Interviewer: The target is the antitoxin component of a toxin-antitoxin system from Lactobacillales, with this sequence: MVNFKEELMELLVDLLGILSEHKQRHNVNYFIETLKNMIAIIQNIENLEIPNECIEQLRKMYKSMFFPRDGLSDFYILDSDATYMTKCNTQFSSLLNRIDALLEE

The starting nanobody, numbered sequentially along its chain, is: QVQLQESGGGLVQAGGSLRLSCAASGSTFITVYMGWYRQAPGKEREQVAGINTLGLPRYADSVKGRFTISRDNDTVYLQMNSLKPEDTAVYYCAADVIILTPDAEYESYWGQGTQVTVSS

Modelled complex:
């Protein structure tokens, strides 16, 4: 049984990892710093559940990364292997959607 | 802070199989990317296989269909089937990790290497 706090933390770290892996092609500094701050907020919550006020803060921080033209929805992973590139970007989009779904609960 | 320990190398006849493993240990961290690289004498080190934080594997063309990478938490495995003499090399485990401090640092680590020798 995976609790909400643990699942959200895992997804945010996964997103941080993917962006860190591919930062050479994009300016991802804002995304990385925002994710580090979100992770720090969750790490400082001693209880298993996240207070609603913290969830609202995390949701706002997450949404702030989706600005026009250069936001997360426009981030694209490039690779010379077209099959790998497609699968990698599908995983990325799925990850973004999973985080959004958790934060809307 | 993080140490990688490879195992599973050795001598095998052509057509045989070997399974490499690499376990990451140390301070509080999360592995982001893990992979296997190899270096034959007189050649440059090349990536053999990798697996990203979400479990998506990637292979060099020379090993596709013969090698399978997998991971279980902070341990990565490389199943090598249908081995050929040209697979002879020192195999290195590599991992990119995030150290779970308030700064969430991204760091890369390498193992010491394990010899794989495939005889004809």
């Amino acid at each position: 049984m995976v609790n909400f706090k643990e699942e959200l933390m895992e997804l945010l770290v996964d997103l941080l990892g993917i962006l860190s892996e591919h930062k050479q092609r994009h300016n991802v500094n804002y995304f990385i710093e925002t994710l580090k701050n979100m992770i720090a907020i969750i790490q400082n919550i001693e209880n298993l559940e996240i207070p609603n006020e913290c969830i609202e803060q995390l949701r706002k921080m997450y949404k702030s990364m989706f600005f026009p033209r250069d936001g997360l929805s426009d981030f694209y992973i490039l690779d010379s292997d077209a099959t790998y590139m497609t699968k990698c970007n599908t995983q990325f989009s799925s990850l973004l959607n999973r985080i959004d779904a958790l934060l809307e609960e | 802070q993080v140490q990688l320990q490879e195992s599973g190398g050795g001598l095998v006849q052509a057509g045989g199989s070997l399974r490499l493993s690499c376990a990451a240990s140390g301070s509080t961290f999360i592995t982001v990317y893990m992979g296997w690289y190899r270096q034959a004498p007189g050649k440059e080190r090349e990536q053999v296989a990798g697996i990203n934080t979400l479990g998506l594997p990637r292979y060099a063309d020379s090993v596709k269909g013969r090698f399978t990478i997998s991971r279980d938490n902070d341990t990565v495995y490389l199943q090598m089937n249908s081995l050929k003499p040209e697979d002879t090399a020192v195999y290195y485990c590599a991992a990119d990790v995030i150290i779970l401090t308030p700064d969430a640092e991204y760091e890369s680590y390498w193992g010491q290497g394990t010899q794989v020798t495939v005889s004809s």

Designer: All structures and binding outcomes here are computed predictions, not laboratory measurements.

Interviewer: What does D103S do in the binder's CDR3 loop?

Designer: Predicted affinity is about the same, so the starting design remains our baseline. D103 hydrogen bonds through its backbone to target K36, while serine has no lasting contact. Neither that bond nor the negative charge seems to contribute much.

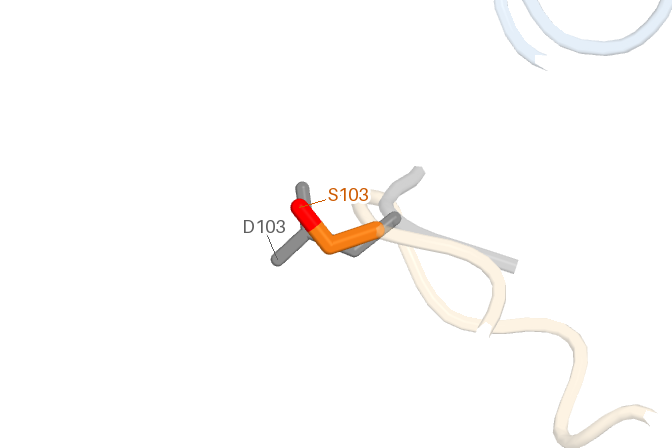
D103S, with the old side chain gray and the new one orange; target residues, blue in close-ups, are too distant to be drawn here. Throughout, dashed lines are the polar contacts of just the one model drawn; some don't hold up in repeat predictions, and the text doesn't count them.

Interviewer: How about V32T+G55L, in CDR1 and CDR2?

Designer: Predicted binding is weaker, and the baseline stays. V32 rests against target G17, and G55 just grazes target Q91. The variant cannot be placed reliably, so its contacts are unknown. A hydroxyl may suit the surface at G17 less than valine's methyl does, or leucine may strain a loop shaped around glycine.

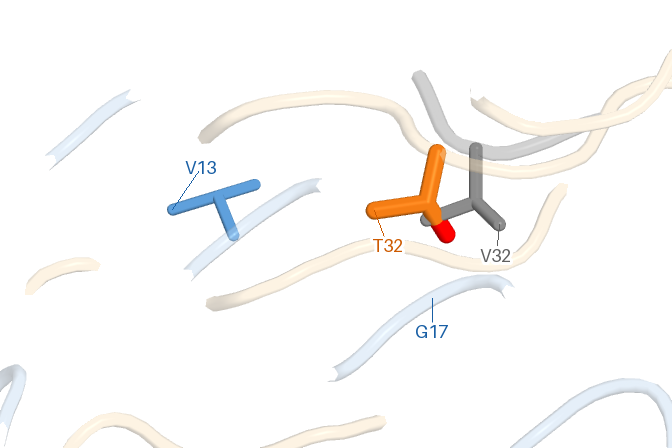
V32T, shown with target V13 and G17.

Interviewer: What happens with N52Y+G55A+P57R, all in CDR2?

Designer: It gives a predicted loss and is dropped. In the baseline, N52 hydrogen bonds to target Q91, while G55 and P57 only brush target Q91 and Y84, respectively. No dependable pose emerges for the variant. Every replacement is larger, so crowding is plausible, but no single mutation can be blamed.

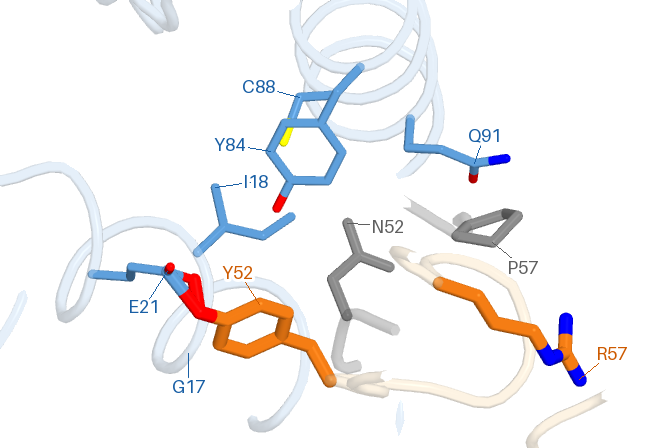
N52Y and P57R, with target G17, I18, E21, Y84, C88 and Q91.

Interviewer: And I30K, in CDR1?

Designer: Predicted affinity rises sharply, making this the new baseline. Isoleucine lies against V13 on a target helix. Lysine keeps that contact and adds salt bridges to target E10 and D14. Its shape probably explains the fit: a hydrocarbon stem covers the valine, and a positive tip reaches the neighbouring acids.

Elsewhere, binder R58 gains a hydrogen bond to target S80, and binder I98 meets V13. The predicted gain comes even though binder A104 leaves target K36 and binder D96 approaches the like-charged target E21.

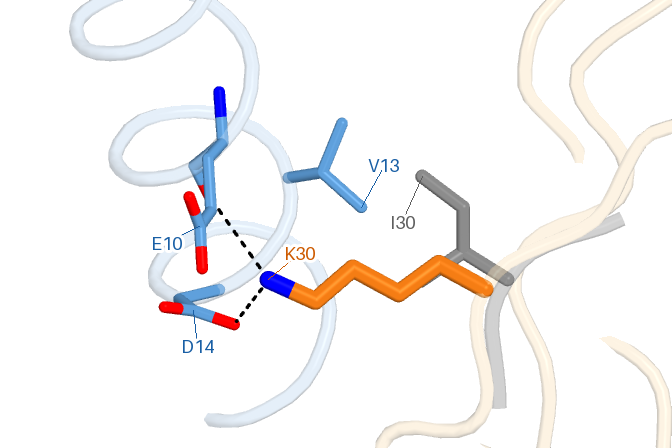
I30K, beside target E10, V13 and D14.

Interviewer: What comes of adding L54Q+D103S, in CDR2 and CDR3?

Designer: Predicted binding is stronger, and both mutations are carried forward. L54 touches target I18 and Q91, with a backbone hydrogen bond to the latter. Glutamine retains only the packing against Q91, and binder T53 also loses touch with I18. Position 103 has no persistent contact before or after. A polar amide is a reasonable neighbour for Q91, but the contacts don't explain the improvement, and neither mutation is tested alone on this baseline.

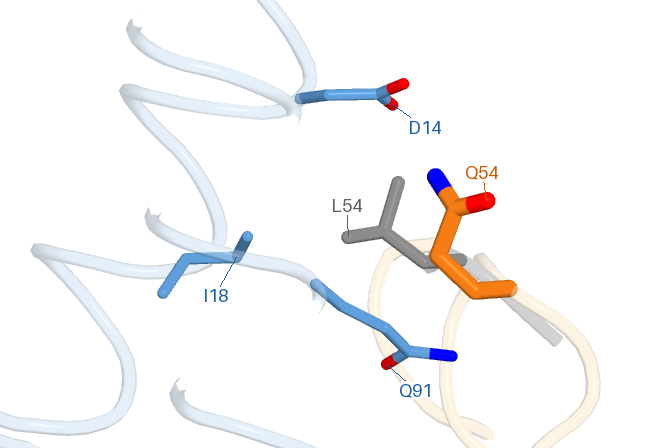
L54Q, with target D14, I18 and Q91.

Interviewer: How does K30R+R58K fare, exchanging positive residues in CDR1 and CDR2?

Designer: Predicted affinity is essentially unchanged, so the baseline keeps K30 and R58. R30 still covers target V13 and pairs with D14, but merely touches E10. K58 preserves the salt bridge to target D79 and the packing against Y84, while losing the hydrogen bond to S80. Retaining a long, positive side chain at each site may be what makes the exchange tolerable.

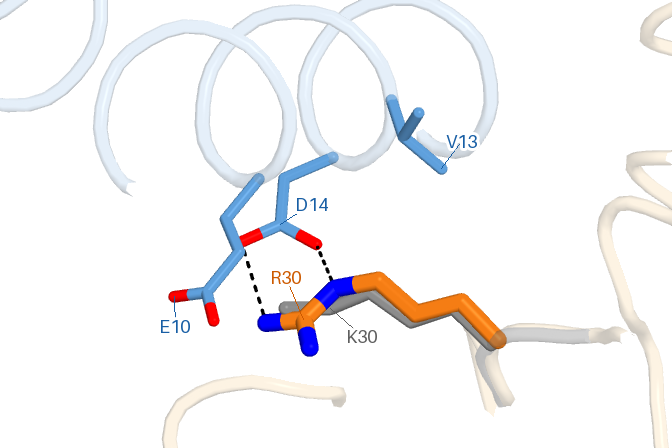
K30R, with target E10, V13 and D14.

Interviewer: What about K30V?

Designer: Predicted affinity falls, and lysine stays. Valine still sits against target V13, but it is short and uncharged, and the salt bridges to E10 and D14 vanish. This single mutation suggests that covering the hydrophobic spot is only part of what position 30 contributes.

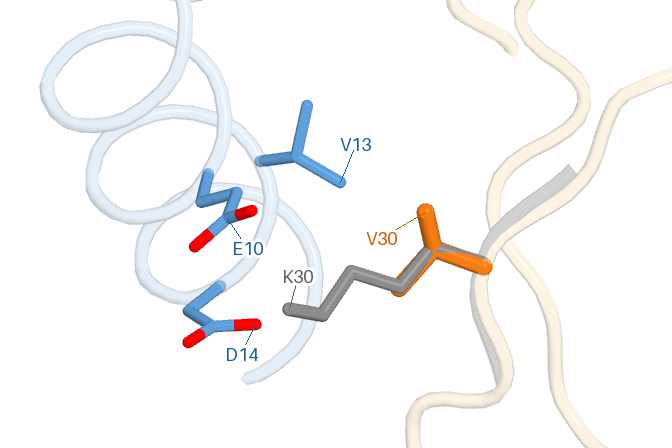
K30V, near target E10, V13 and D14.

Interviewer: What is the result of R58Y+Y106H, in CDR2 and CDR3?

Designer: A large predicted loss, so neither is kept. R58 forms a salt bridge with target D79, hydrogen bonds to S80 and leans on Y84. Binder Y106 lies over target S20 and E21, hydrogen bonding to E21. The variant has no trustworthy pose. Tyrosine at 58 removes the charge facing an acidic loop, and histidine at 106 has less reach, so either could be responsible.

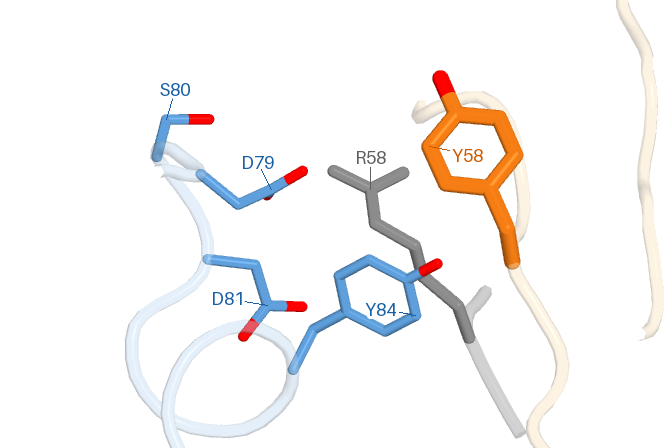
R58Y, with target D79, S80, D81 and Y84.

Interviewer: And F29Y, which adds a hydroxyl in CDR1?

Designer: Binding is predicted to be weaker, leaving the baseline as it is. F29 has no stable target contact, whereas tyrosine reaches target V13. Meanwhile, binder T53 loses its hydrogen bond to target D14, binder D96 stops packing against target E21, and the backbone hydrogen bond to target Q43 passes from binder L100 to P102. Those rearrangements may cost more than the new contact provides.

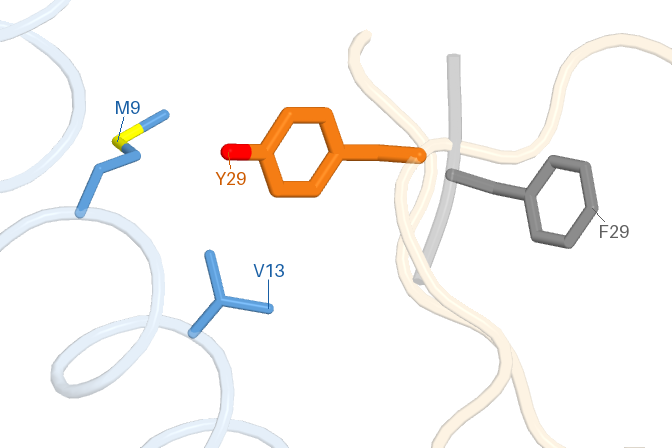
F29Y, with target M9 and V13.

Interviewer: Where does V32A+Y106L, in CDR1 and CDR3, lead?

Designer: Predicted affinity falls steeply, and the pair is discarded. Alanine hardly reaches target G17, where valine sits snugly. Leucine at 106 touches target L16, S20 and K36, but gives up tyrosine's packing and hydrogen bond with E21. Binder Y33 replaces D96 in packing against E21, and Q54 takes over from T53 in bonding to target D14. Poorer coverage around G17 and E21 is a plausible cause, though the mutations' shares are unknown.

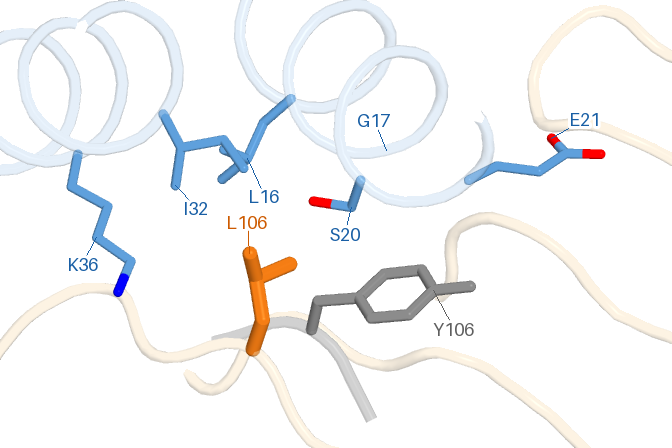
Y106L, with target L16, G17, S20, E21, I32 and K36.

Interviewer: What does K30W+R58Y+I98Q do, with a mutation in each CDR?

Designer: Predicted binding is much weaker, so the baseline holds. There, K30 pairs with target E10 and D14, R58 pairs with target D79, and I98 covers target V13, L16 and G17. The variant's placement is too uncertain to describe. It removes positive charges opposite acids and puts a polar amide at a position facing nonpolar surface, any of which could hurt.

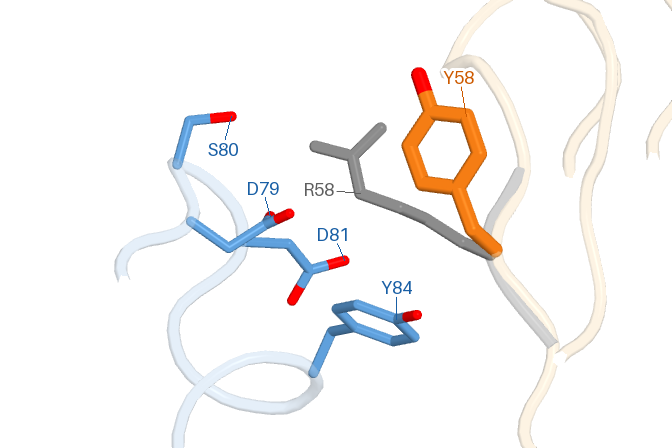
R58Y, with the variant laid onto the earlier design's pose, beside target D79, S80, D81 and Y84.

Interviewer: How about T28I+F29Y+T31I, all in CDR1?

Designer: That brings a predicted gain, and all three join the baseline. Y29 now rests against target M9 and V13, where phenylalanine has no lasting contact. Positions 28 and 31 make no consistent contact as either threonine or isoleucine. Binder Y33 gains packing against target E21, while T53 again loses its bond to target D14 and P102 replaces L100 at target Q43.

Since F29Y alone gives a predicted loss, one or both isoleucines appear to matter. They might shape the loop that presents the tyrosine, but the contacts cannot establish that.

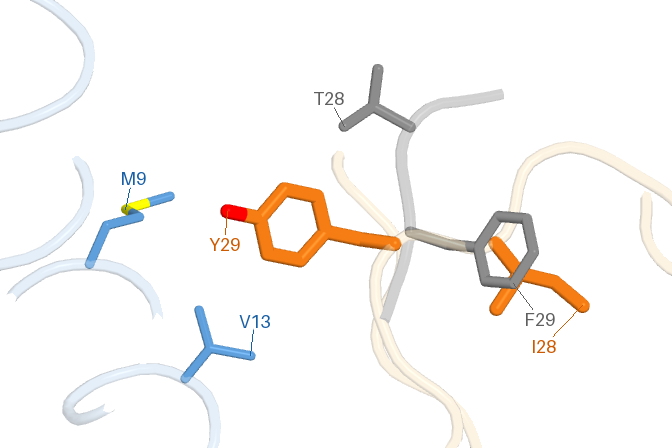
F29Y and T28I, with target M9 and V13.

Interviewer: What follows from Y29R+L56F+I98Y, across the three CDRs?

Designer: Predicted affinity falls a long way, and none is retained. In the baseline, Y29 covers target M9 and V13, L56 nestles against target Y84, K87 and C88, and I98 meets target V13, L16 and G17. No reliable arrangement is found for the variant. The aromatic rings may be too bulky for those sites, or arginine may suit the nonpolar patch poorly.

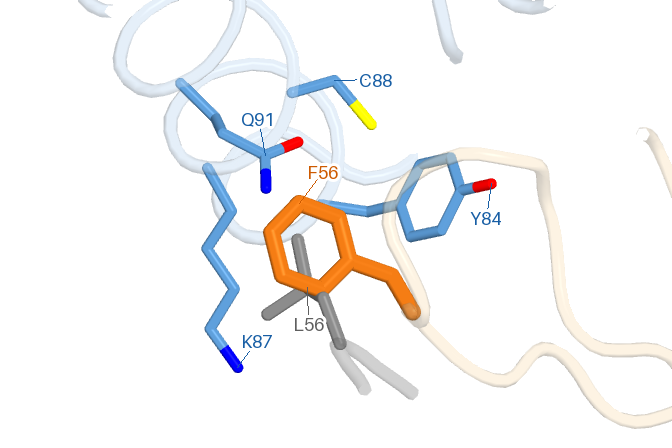
L56F, with target Y84, K87, C88 and Q91.

Interviewer: And N52L+Y59D+I98L, in CDR2 and CDR3?

Designer: The predicted loss is large, and the baseline stands. Position 52 trades its hydrogen bond to target Q91 for packing against G17, I18 and E21. Position 59 loses its backbone bond to target D81, which the new aspartate might repel. L98 keeps target V13 but exchanges L16 and G17 for I39. Binder K30 also loses its salt bridge to target D14, and binder Q54 leaves Q91. The new packing apparently cannot make up for what is disrupted.

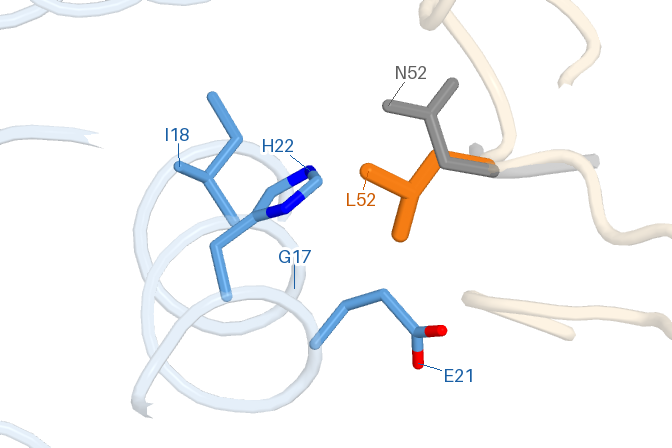
N52L, with the old binder laid onto the new pose, beside target G17, I18, E21 and H22.

Interviewer: What does K30V do on the current baseline?

Designer: Predicted binding is again weaker, so K30 remains. Here lysine touches target V13 and forms a salt bridge with D14, without one to E10. Valine keeps only the V13 contact, which suggests that pairing with D14 is valuable in itself.

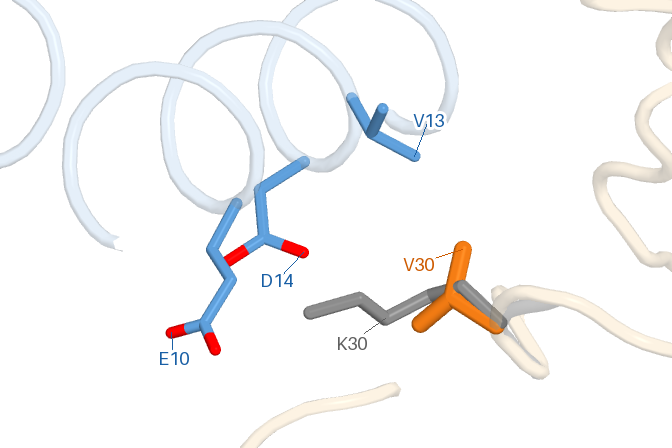
K30V, shown with target E10, V13 and D14.

Interviewer: How does L56R+R58K+Y106V, in CDR2 and CDR3, turn out?

Designer: Predicted affinity falls heavily, and the variant is set aside. R56 forms salt bridges with target D79 and D81 and still touches Y84, but abandons leucine's contacts with K87 and C88. K58 loses arginine's hold on that acidic loop, and V106 barely reaches target S20, without tyrosine's bond to E21. The binder shifts, with N52 bonding to target Y84 instead of Q91. Since K58 is tolerated alongside R30, its disengagement here probably depends on the accompanying mutations.

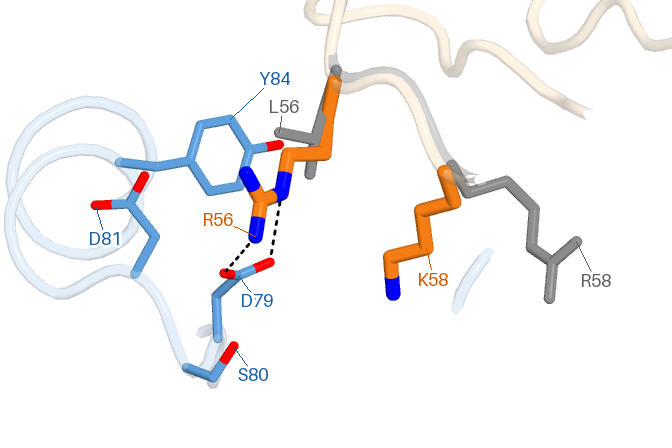
L56R and R58K, with the old binder laid onto the new pose, beside target D79, S80, D81 and Y84.

Interviewer: Which design is best overall?

Designer: The one carrying T28I+F29Y+I30K+T31I+L54Q+D103S. Its predicted binding is much stronger than the starting design's, and its interface is modelled with confidence. Its sequence is: QVQLQESGGGLVQAGGSLRLSCAASGSIYKIVYMGWYRQAPGKEREQVAGINTQGLPRYADSVKGRFTISRDNDTVYLQMNSLKPEDTAVYYCAADVIILTPSAEYESYWGQGTQVTVSS

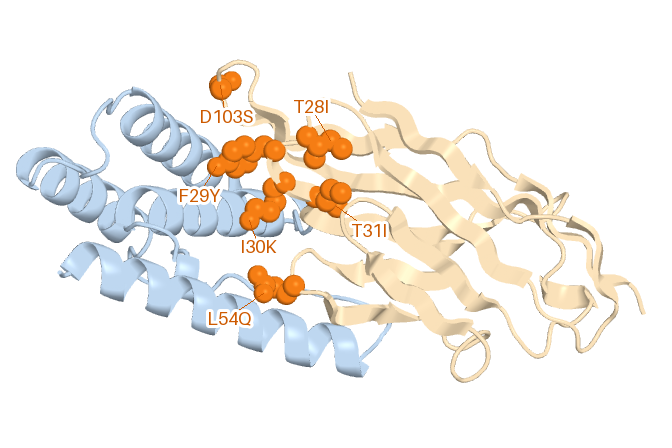
The final complex, with the target pale blue, the binder pale orange and side chains that differ from the start as orange spheres.

Interviewer: What does this target want from a binder?

Designer: The predictions favor long, positive side chains facing its acidic patches. The clearest case is binder K30, which covers target V13 and pairs with D14. At the target's D79 to D81 loop, binder R58 and framework K64 supply the charge, though K64 is never varied.

They also favor keeping the binder's moderate-sized hydrophobic residues: V32 against target G17, I98 against target V13, L16 and G17, and L56 against target Y84, K87 and C88. Binder Y106 offers a ring and a hydrogen bond to target E21, and binder N52 a small polar partner for target Q91. These preferences are less certain because they come from combined mutations. Binder Y29 is favored only together with the I28 and I31 pair.

The predictions argue against an uncharged residue at binder position 30, and against combinations that remove the charge at 58, shrink 32 and 106, enlarge 55, or put bulkier or more polar groups at 56 and 98.